# A minibinder against a YjbQ family protein

The target is a YjbQ family protein, and the sequence used here may represent a single domain.

Target sequence: MEQELDIRDITAEFAAAIKDSGLKDGIATVFVPGATGAVTCLEYEPGVIADFQAAVERIAPRDMHYQHNINLSDGNGHGHVRAGLLGPSLSVPFAGGEPLLGVWQQVVLVNFDNRSRSRRVVIQAVGA

Starting 72-residue minibinder: RTITVAIDLDDNDKDEYGRPNFKVTILKDTGGPPGESEEERRRRYRRRARRIKRRIEELRRLRRERERARRQ

Folding the sequences together gives this model.
């Protein structure tokens, strides 16, 4: 049975942190502390999510040789590669206390590990 | 001025209504009252974290309503 990627829409978290800050204009970043976690922007729509999962499998397949799996016992070499390729952070400018995201553009958190985990997302806003 | 917030998510942690729980923590706020004690800062951070959590819950509710309306 094929296992779906854990992809979560965290746009509300990102926007709420900026709004509550009281800052009006600046730059906010979101960062995932963890070697197999990543963030990007997608439209959070089932078709986009499915296409993204298929592309991730083609680029760094789960069923492939990874030297990490030889060196360590957790079997998640694909997760490390995927996370490194996608990246652990992104930055969005904000104005009027709102992130300048497109209407169909959501900030998503992706877990590339082969198991469920507690995950932390750090949001930092700098501005005035 | 810099404000840093952590959001902790756990798929296995649900609230009393079965919704995924999450925790908001203020890691740093470089703006604060002069002479603030550590206890006062912790209380201010906790109040701010609670306010952020309520706003997240409200924004998620509004998003769900908008998506439902769009699909109809």
């Amino acid at each position: 049975m094929e296992q779906e990627l854990d992809i979560r829409d965290i746009t509300a978290e990102f926007a709420a942190a900026i709004k509550d800050s009281g800052l009006k204009d600046g730059i906010a970043t979101v960062f995932v502390p963890g070697a197999t976690g990543a963030v990007t922007c997608l439209e959070y729509e089932p078709g986009v999510i499915a296409d993204f999962q298929a592309a991730v499998e083609r680029i760094a397949p789960r069923d492939m040789h990874y030297q990490h799996n030889i060196n360590l016992s957790d079997g998640n070499g694909h997760g490390h590669v995927r996370a490194g390729l996608l990246g652990p952070s992104l930055s969005v400018p904000f104005a009027g206390g709102e992130p300048l995201l497109g209407v169909w553009q959501q900030v998503v958190l992706v877990n590339f590990d082969n198991r469920s985990r507690s995950r932390r997302v750090v949001i930092q806003a700098v501005g005035a | 001025r810099t404000i840093t917030v952590a959001i902790d998510l756990d798929d296995n942690d649900k609230d009393e209504y079965g919704r995924p729980n999450f925790k908001v923590t203020i890691l740093k706020d470089t703006g604060g009252p002069p002479g603030e004690s550590e206890e006062e800062r912790r209380r201010r951070y906790r109040r701010r974290a609670r306010r952020i959590k309520r706003r997240i819950e409200e924004l998620r509710r509004l998003r769900r309503e908008r998506e439902r309306a769009r699909r109809q």

The site combines a target strand, Ser118 to Gly127, with a neighboring helix that presents Ala12, Glu13, Ala16, Ala17 and Asp20. The binder's first strand pairs with that strand through backbone hydrogen bonds, while its helix lies against the target helix.

All structures and outcomes here are computed, and no binding has been measured. Substitutions always refer to the binder, and each variant is built on and compared with the incumbent, the best design so far.

## The paired strand and the helix beside it

Following p.Arg1Gly/p.Ile3Val, the complex shows improved predicted binding, and this variant becomes the incumbent. Binder Gly1 gives up the arginine's contact with target Leu23 but keeps the backbone hydrogen bond to target Gly127. Binder Val3, like the isoleucine, touches target Ser21 and pairs with Ala125. Smaller side chains may sit more easily here, though neither substitution can be credited alone.

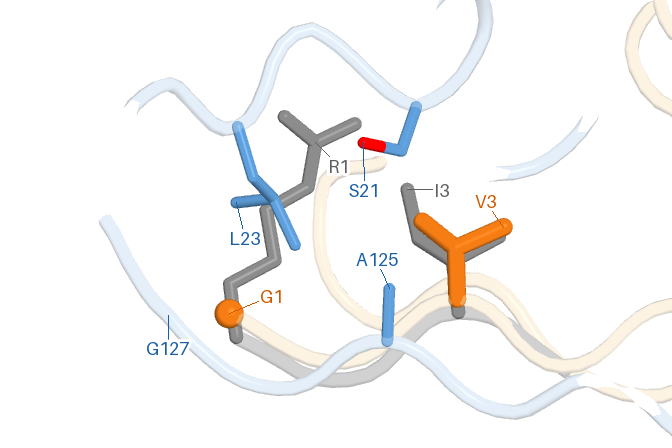
The p.Arg1Gly/p.Ile3Val substitutions, with old side chains gray, new ones orange, and target Ser21, Leu23, Ala125 and Gly127 blue. In every panel, a dashed line is a polar contact in that particular model; a bond that most other predictions lack is treated as absent in the text.

Once p.Arg55Lys is introduced, binding is expected to stay level with the incumbent, which is retained. The lysine keeps the positive charge and the contact with target Ala16 but no longer reaches target Lys19, so that contact appears dispensable.

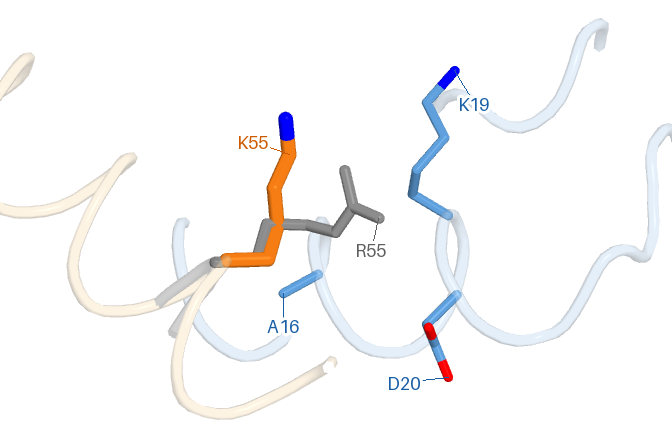
The p.Arg55Lys substitution beside target Ala16, Lys19 and Asp20.

The p.Thr2Met/p.Ile7Asp pair severely compromises predicted affinity and is dropped. In the incumbent, binder Thr2 rests against target Gln124, while binder Ile7 lies against target Glu13 and pairs with Val121. The variant has no reliable bound arrangement. Partly burying a carboxylate at position 7 is a plausible cause, but the substitutions are not separated.

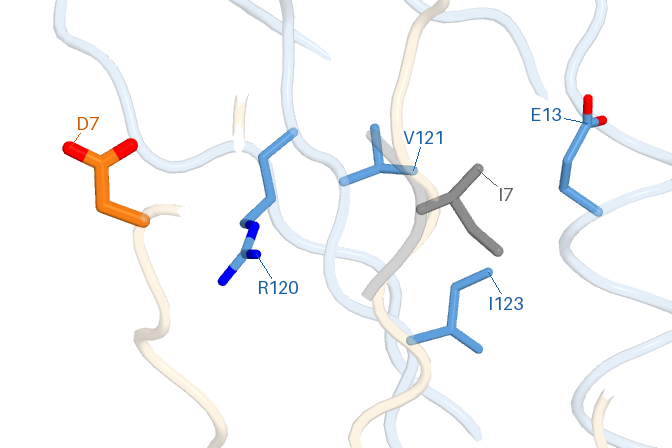
The p.Ile7Asp substitution, overlaid on the incumbent's pose, with target Glu13, Arg120, Val121 and Ile123.

Following p.Thr4Ser/p.Arg51Ser, modelled binding is essentially unchanged, and the incumbent stays. Binder Ser4 retains a hydroxyl and the hydrogen bond to target Gln124. Binder Ser51 replaces a salt bridge to target Asp20 with a hydrogen bond, and binder Arg48 also loses its bridge there, suggesting that these charge pairs are not essential.

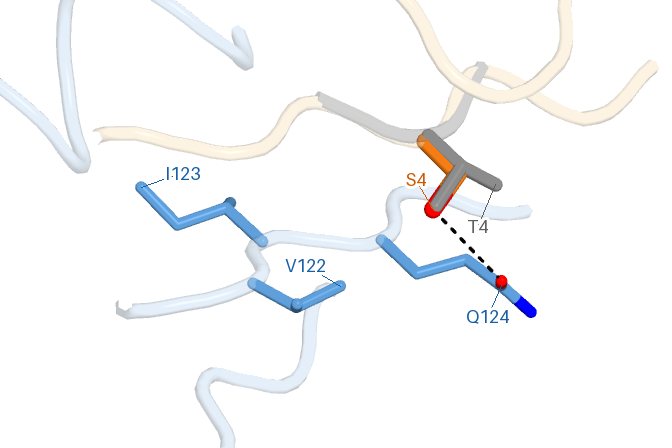
The p.Thr4Ser substitution opposite target Val122, Ile123 and Gln124.

With p.Ile56Asn, binding is expected to fall far below that of the incumbent, so the isoleucine stays. It sits against target Glu13 and Ala16, whereas the asparagine variant cannot be placed on the target with confidence. A polar amide probably makes a poor replacement for hydrophobic packing between the helices.

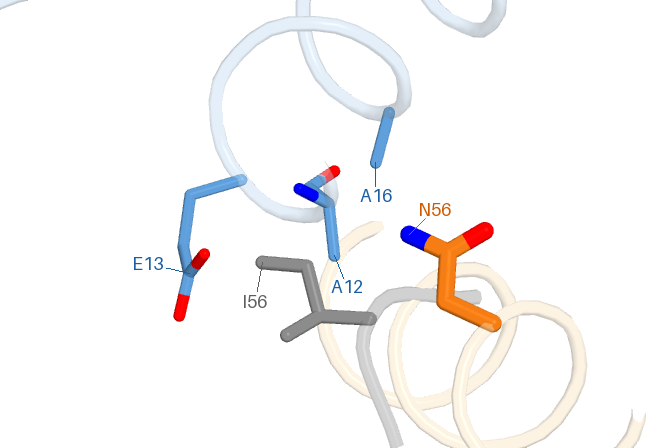
The p.Ile56Asn substitution, overlaid on the incumbent's pose, with target Ala12, Glu13 and Ala16.

The p.Ile7Glu substitution sharply reduces predicted affinity and is rejected. The glutamate loses the isoleucine's contact with target Glu13 and its backbone bond to Val121, only grazing the target strand. Pairing also fails at binder Gly1 and Val3, and new contacts from binder Phe22 to target Ile10 and Leu109 do not compensate. Burial of charge and repulsion from target Glu13 could explain the results with both acidic replacements.

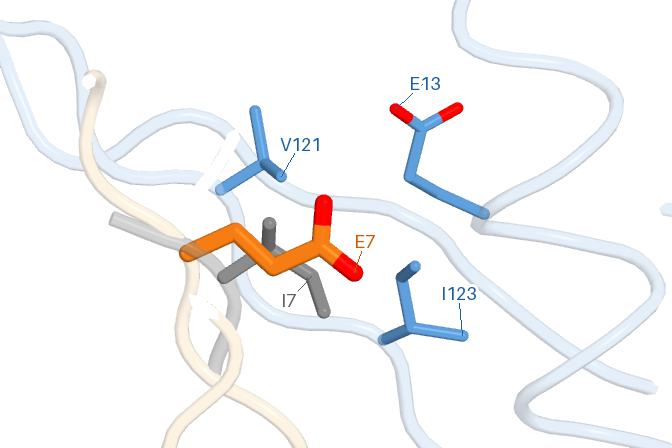
The p.Ile7Glu substitution near target Glu13, Val121 and Ile123.

Following p.Leu59Met, predicted binding is about the same, and the leucine is kept. Methionine extends the contact from target Ala12 to Ala15 and Ala16 as well. Either hydrophobic side chain seems adequate for this alanine-rich surface.

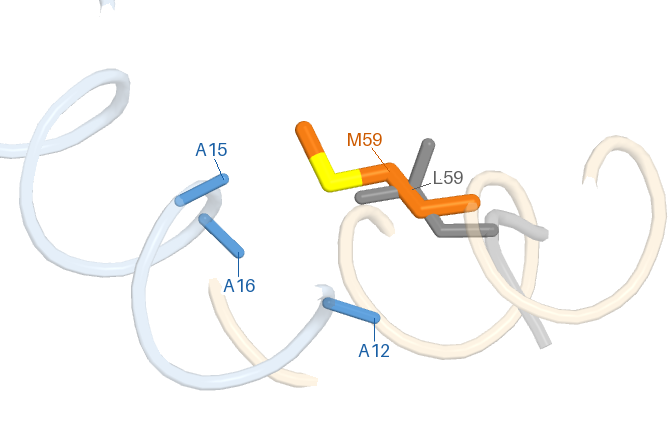
The p.Leu59Met substitution beside target Ala12, Ala15 and Ala16.

Once p.Thr2Leu/p.Val5Pro is introduced, binding is expected to drop steeply, and the variant is discarded. Binder Leu2 still touches target Gln124. Binder Pro5 keeps a backbone bond to target Ile123 but loses the valine's contact with Ala17, and binder Gly1 and Val3 come unpaired. Proline lacks an amide hydrogen and distorts strands, making it the likelier cause, though it is not tested alone.

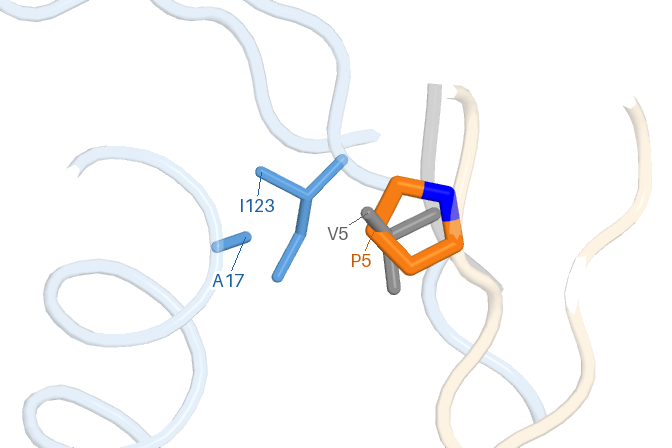
The p.Val5Pro substitution with target Ala17 and Ile123.

## Around target Asp20 and Ser21

The p.Arg48His/p.Arg55Val pair compromises predicted affinity and is not kept. Binder Arg48 forms a salt bridge with target Asp20, bonds to its backbone and leans on Asp20 and Ser21; histidine offers only a hydrogen bond to Asp20. Binder Val55 still meets target Ala16 but not Lys19. Removing both positive charges near an aspartate may account for the loss.

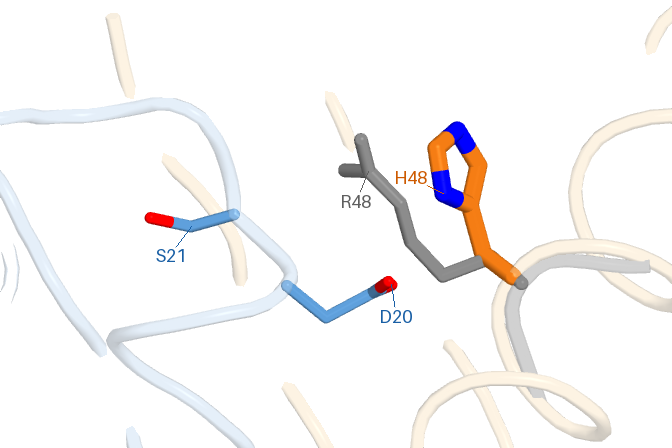
The p.Arg48His substitution beside target Asp20 and Ser21.

Following p.Thr2Tyr/p.Arg48His, computed binding is little changed, and the incumbent stands. Binder position 2 shifts its contact from target Gln124 to Val126, while binder His48 hardly reaches target Asp20. Unless the tyrosine masks a cost, histidine is tolerated, which points to binder Val55, or the combination, in the previous variant.

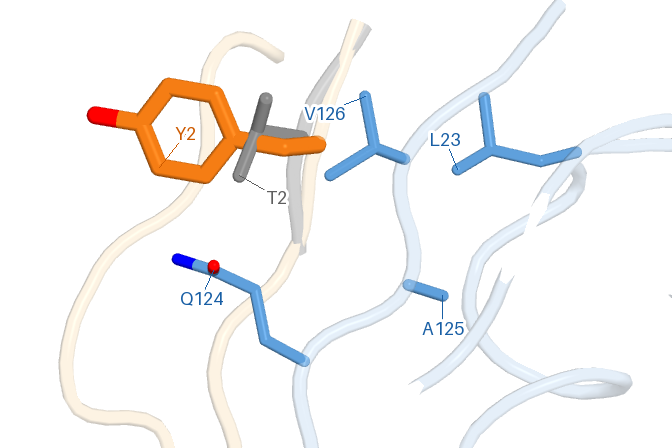
The p.Thr2Tyr substitution with target Leu23, Gln124, Ala125 and Val126.

With p.Val3Asn/p.Arg63Ile, binding is expected to decrease, and neither change is adopted. Binder Asn3 preserves the contacts with target Ser21 and Ala125, but binder Ile63 loses the arginine's packing and salt bridge with target Asp9. Binder Arg48 and Arg51 also lose packing against target Asp20. Either the missing charge pair or the polar group at position 3 could be responsible.

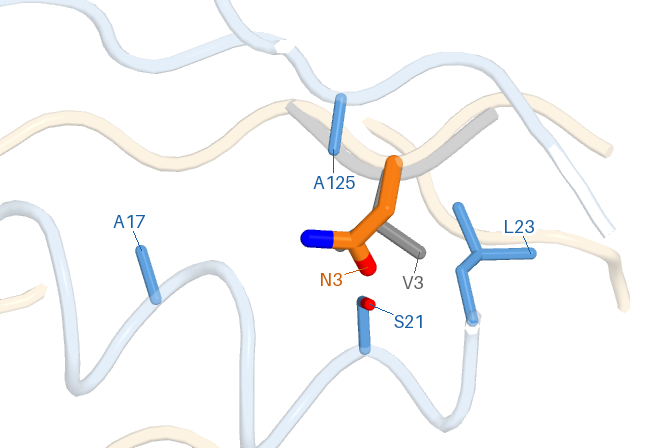
The p.Val3Asn substitution among target Ala17, Ser21, Leu23 and Ala125.

## The target's arginine-rich patch

The p.Leu9Ala/p.Arg19Glu pair boosts predicted affinity and becomes the incumbent. Binder Ala9 keeps the backbone bond to target Arg119, and binder position 19, in a loop, has no lasting target contact before or after. The contacts do not explain the gain.

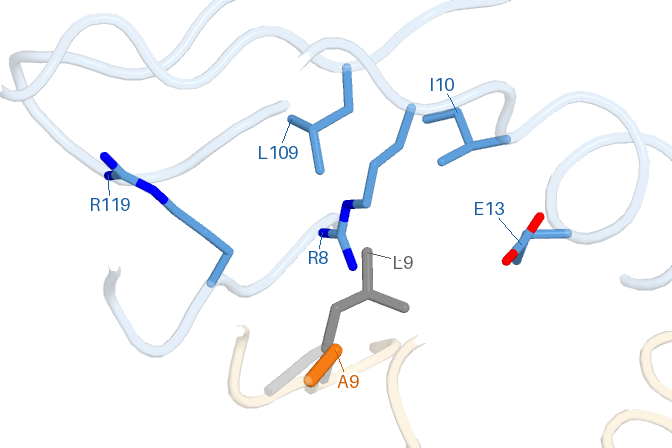
The p.Leu9Ala substitution near target Arg8, Ile10, Glu13, Leu109 and Arg119.

Following p.Asp8Ile/p.Arg55Val, the complex shows impaired predicted binding, and the variant is set aside. Binder Ile8 still touches target Arg120 but cannot form the aspartate's salt bridge, and binder Val55 again loses target Lys19. Lysine at position 55 loses that contact without evident cost, so any penalty from valine more likely reflects charge or shape. Neither substitution is isolated.

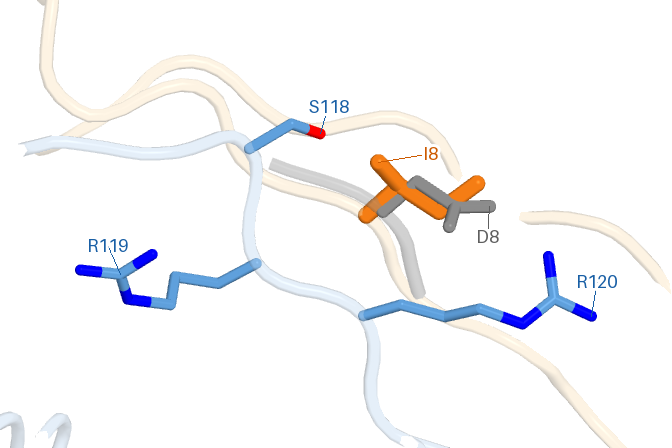
The p.Asp8Ile substitution opposite target Ser118, Arg119 and Arg120.

Once p.Asp11Glu is introduced, binding is expected to stay level, so the aspartate remains. Both acids form a salt bridge with target Arg8 and sit near the like-charged target Asp6. Glutamate gives up contacts with target Ser116 and Arg117, perhaps offset by new ones from binder Ala9 and Asp10 to target Ser118.

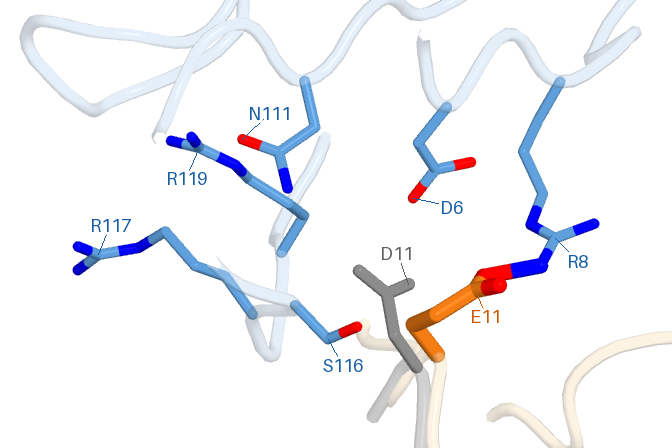
The p.Asp11Glu substitution with target Asp6, Arg8, Ser116 and Arg117.

## The flanks of the helix contact and the paired strand

The p.Arg48Leu substitution raises predicted affinity and joins the incumbent. Leucine rests against target Asp20 without the arginine's polar bonds or its contact with target Ser21. The binder's salt bridge to Asp20 now comes from Arg55 instead of Arg48 and Arg51, and binder Ile52 gains contact with target Ala16. Less crowding of arginines may help, but the neutral result with histidine in a paired variant suggests that leucine's nonpolar packing matters too.

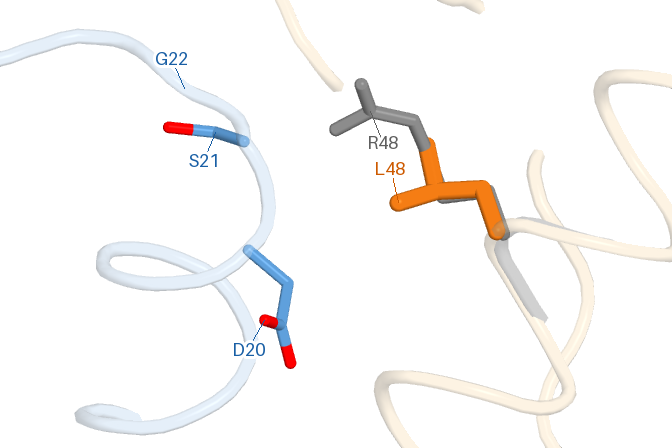
The p.Arg48Leu substitution beside target Asp20, Ser21 and Gly22.

Following p.Thr4His/p.Arg63His, modelled binding is weaker, and the incumbent holds. Binder His4 preserves the packing and hydrogen bond with target Gln124, whereas binder His63 loses the salt bridge to target Asp9. Both variants that remove binder Arg63 fare worse, which suggests that the bridge contributes, although each carries another change.

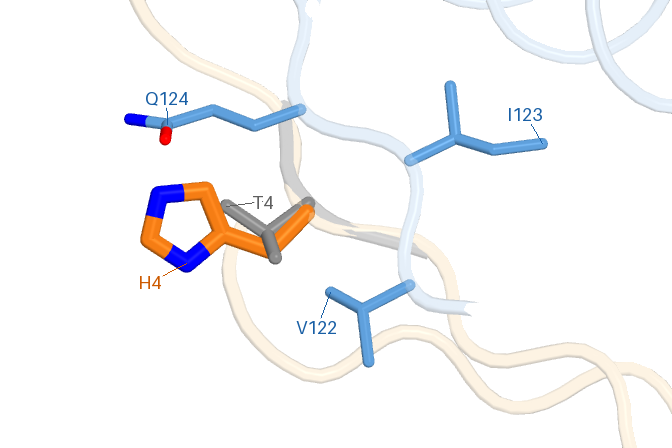
The p.Thr4His substitution opposite target Val122, Ile123 and Gln124.

## Where the binder strand meets its loop

With p.Ala9Glu/p.Asp10Trp, binding is expected to match the incumbent, which is kept. Binder Glu9 stays paired with target Arg119 and gains a salt bridge to target Arg8 as binder Asp11 loses its own, but it also approaches the like-charged target Glu13. Binder Trp10 lies against target Ser118, which the aspartate only brushes. Gains and losses may cancel.

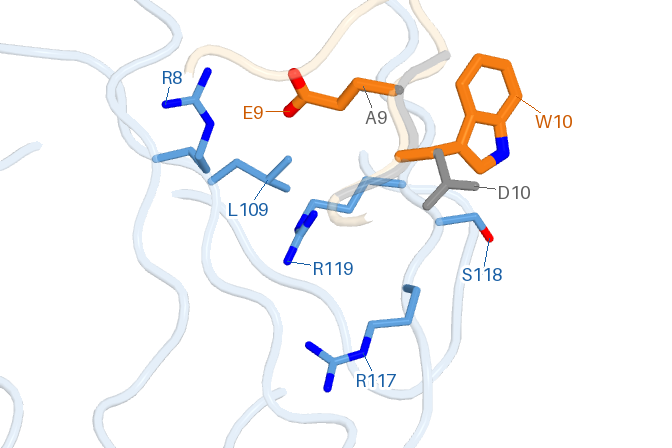
The p.Ala9Glu/p.Asp10Trp substitutions with target Arg8, Arg117, Ser118 and Arg119.

The p.Ala6Gln/p.Asp11Gln pair leaves predicted affinity about the same and is not carried forward. Binder Gln6 adds target Val122 to the existing contact with Arg120. Binder Gln11 trades the salt bridge to target Arg8 for a hydrogen bond, removes the negative charge near target Asp6, pairs with target Arg117 and touches Arg119. A neutral polar residue appears workable here.

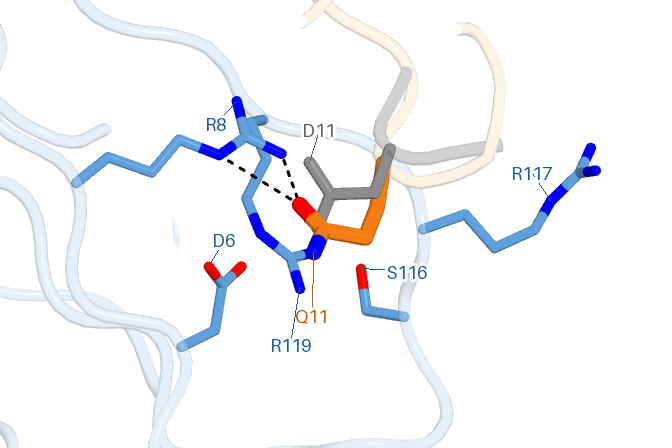
The p.Asp11Gln substitution with target Asp6, Arg8, Arg117 and Arg119.

## The whole interface

The best design carries p.Arg1Gly/p.Ile3Val/p.Leu9Ala/p.Arg19Glu/p.Arg48Leu. It is predicted to bind far better than the starting design, with a confidently modelled interface.

Final sequence: GTVTVAIDADDNDKDEYGEPNFKVTILKDTGGPPGESEEERRRRYRRLARRIKRRIEELRRLRRERERARRQ

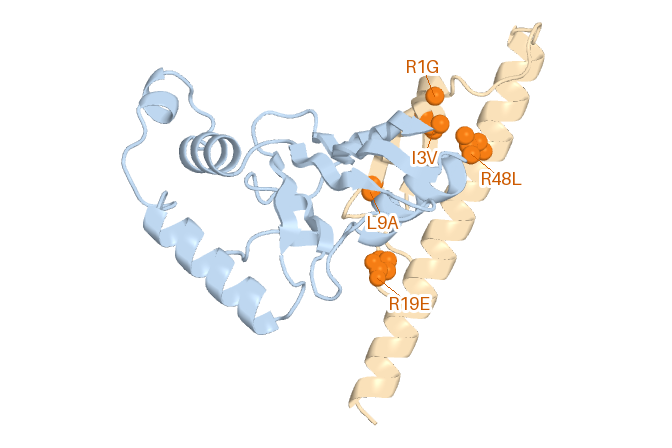
The final complex, with the target pale blue, the binder pale orange, and side chains that differ from the start as orange spheres.

The predictions favor a binder strand whose positions 1, 3, 5, 7 and 9 pair with the target backbone from Gly127 to Arg119. Small residues suit its ends, and branched hydrophobic ones suit positions 3, 5 and 7. Binder positions 2, 4, 6, 10 and 11 appear more permissive.

On the binder helix, the predictions favor nonpolar side chains at positions 48, 52, 56 and 59, covering the target helix from Ala12 to Asp20, with the most direct evidence for binder Leu48 and Ile56. More tentatively, they favor an acid at binder position 8 facing target Arg120, a long basic residue at 55, and arginine at 63 facing target Asp9. The main things to avoid in the binder are an acid at position 7, a polar amide at 56 and, probably, proline within the paired strand.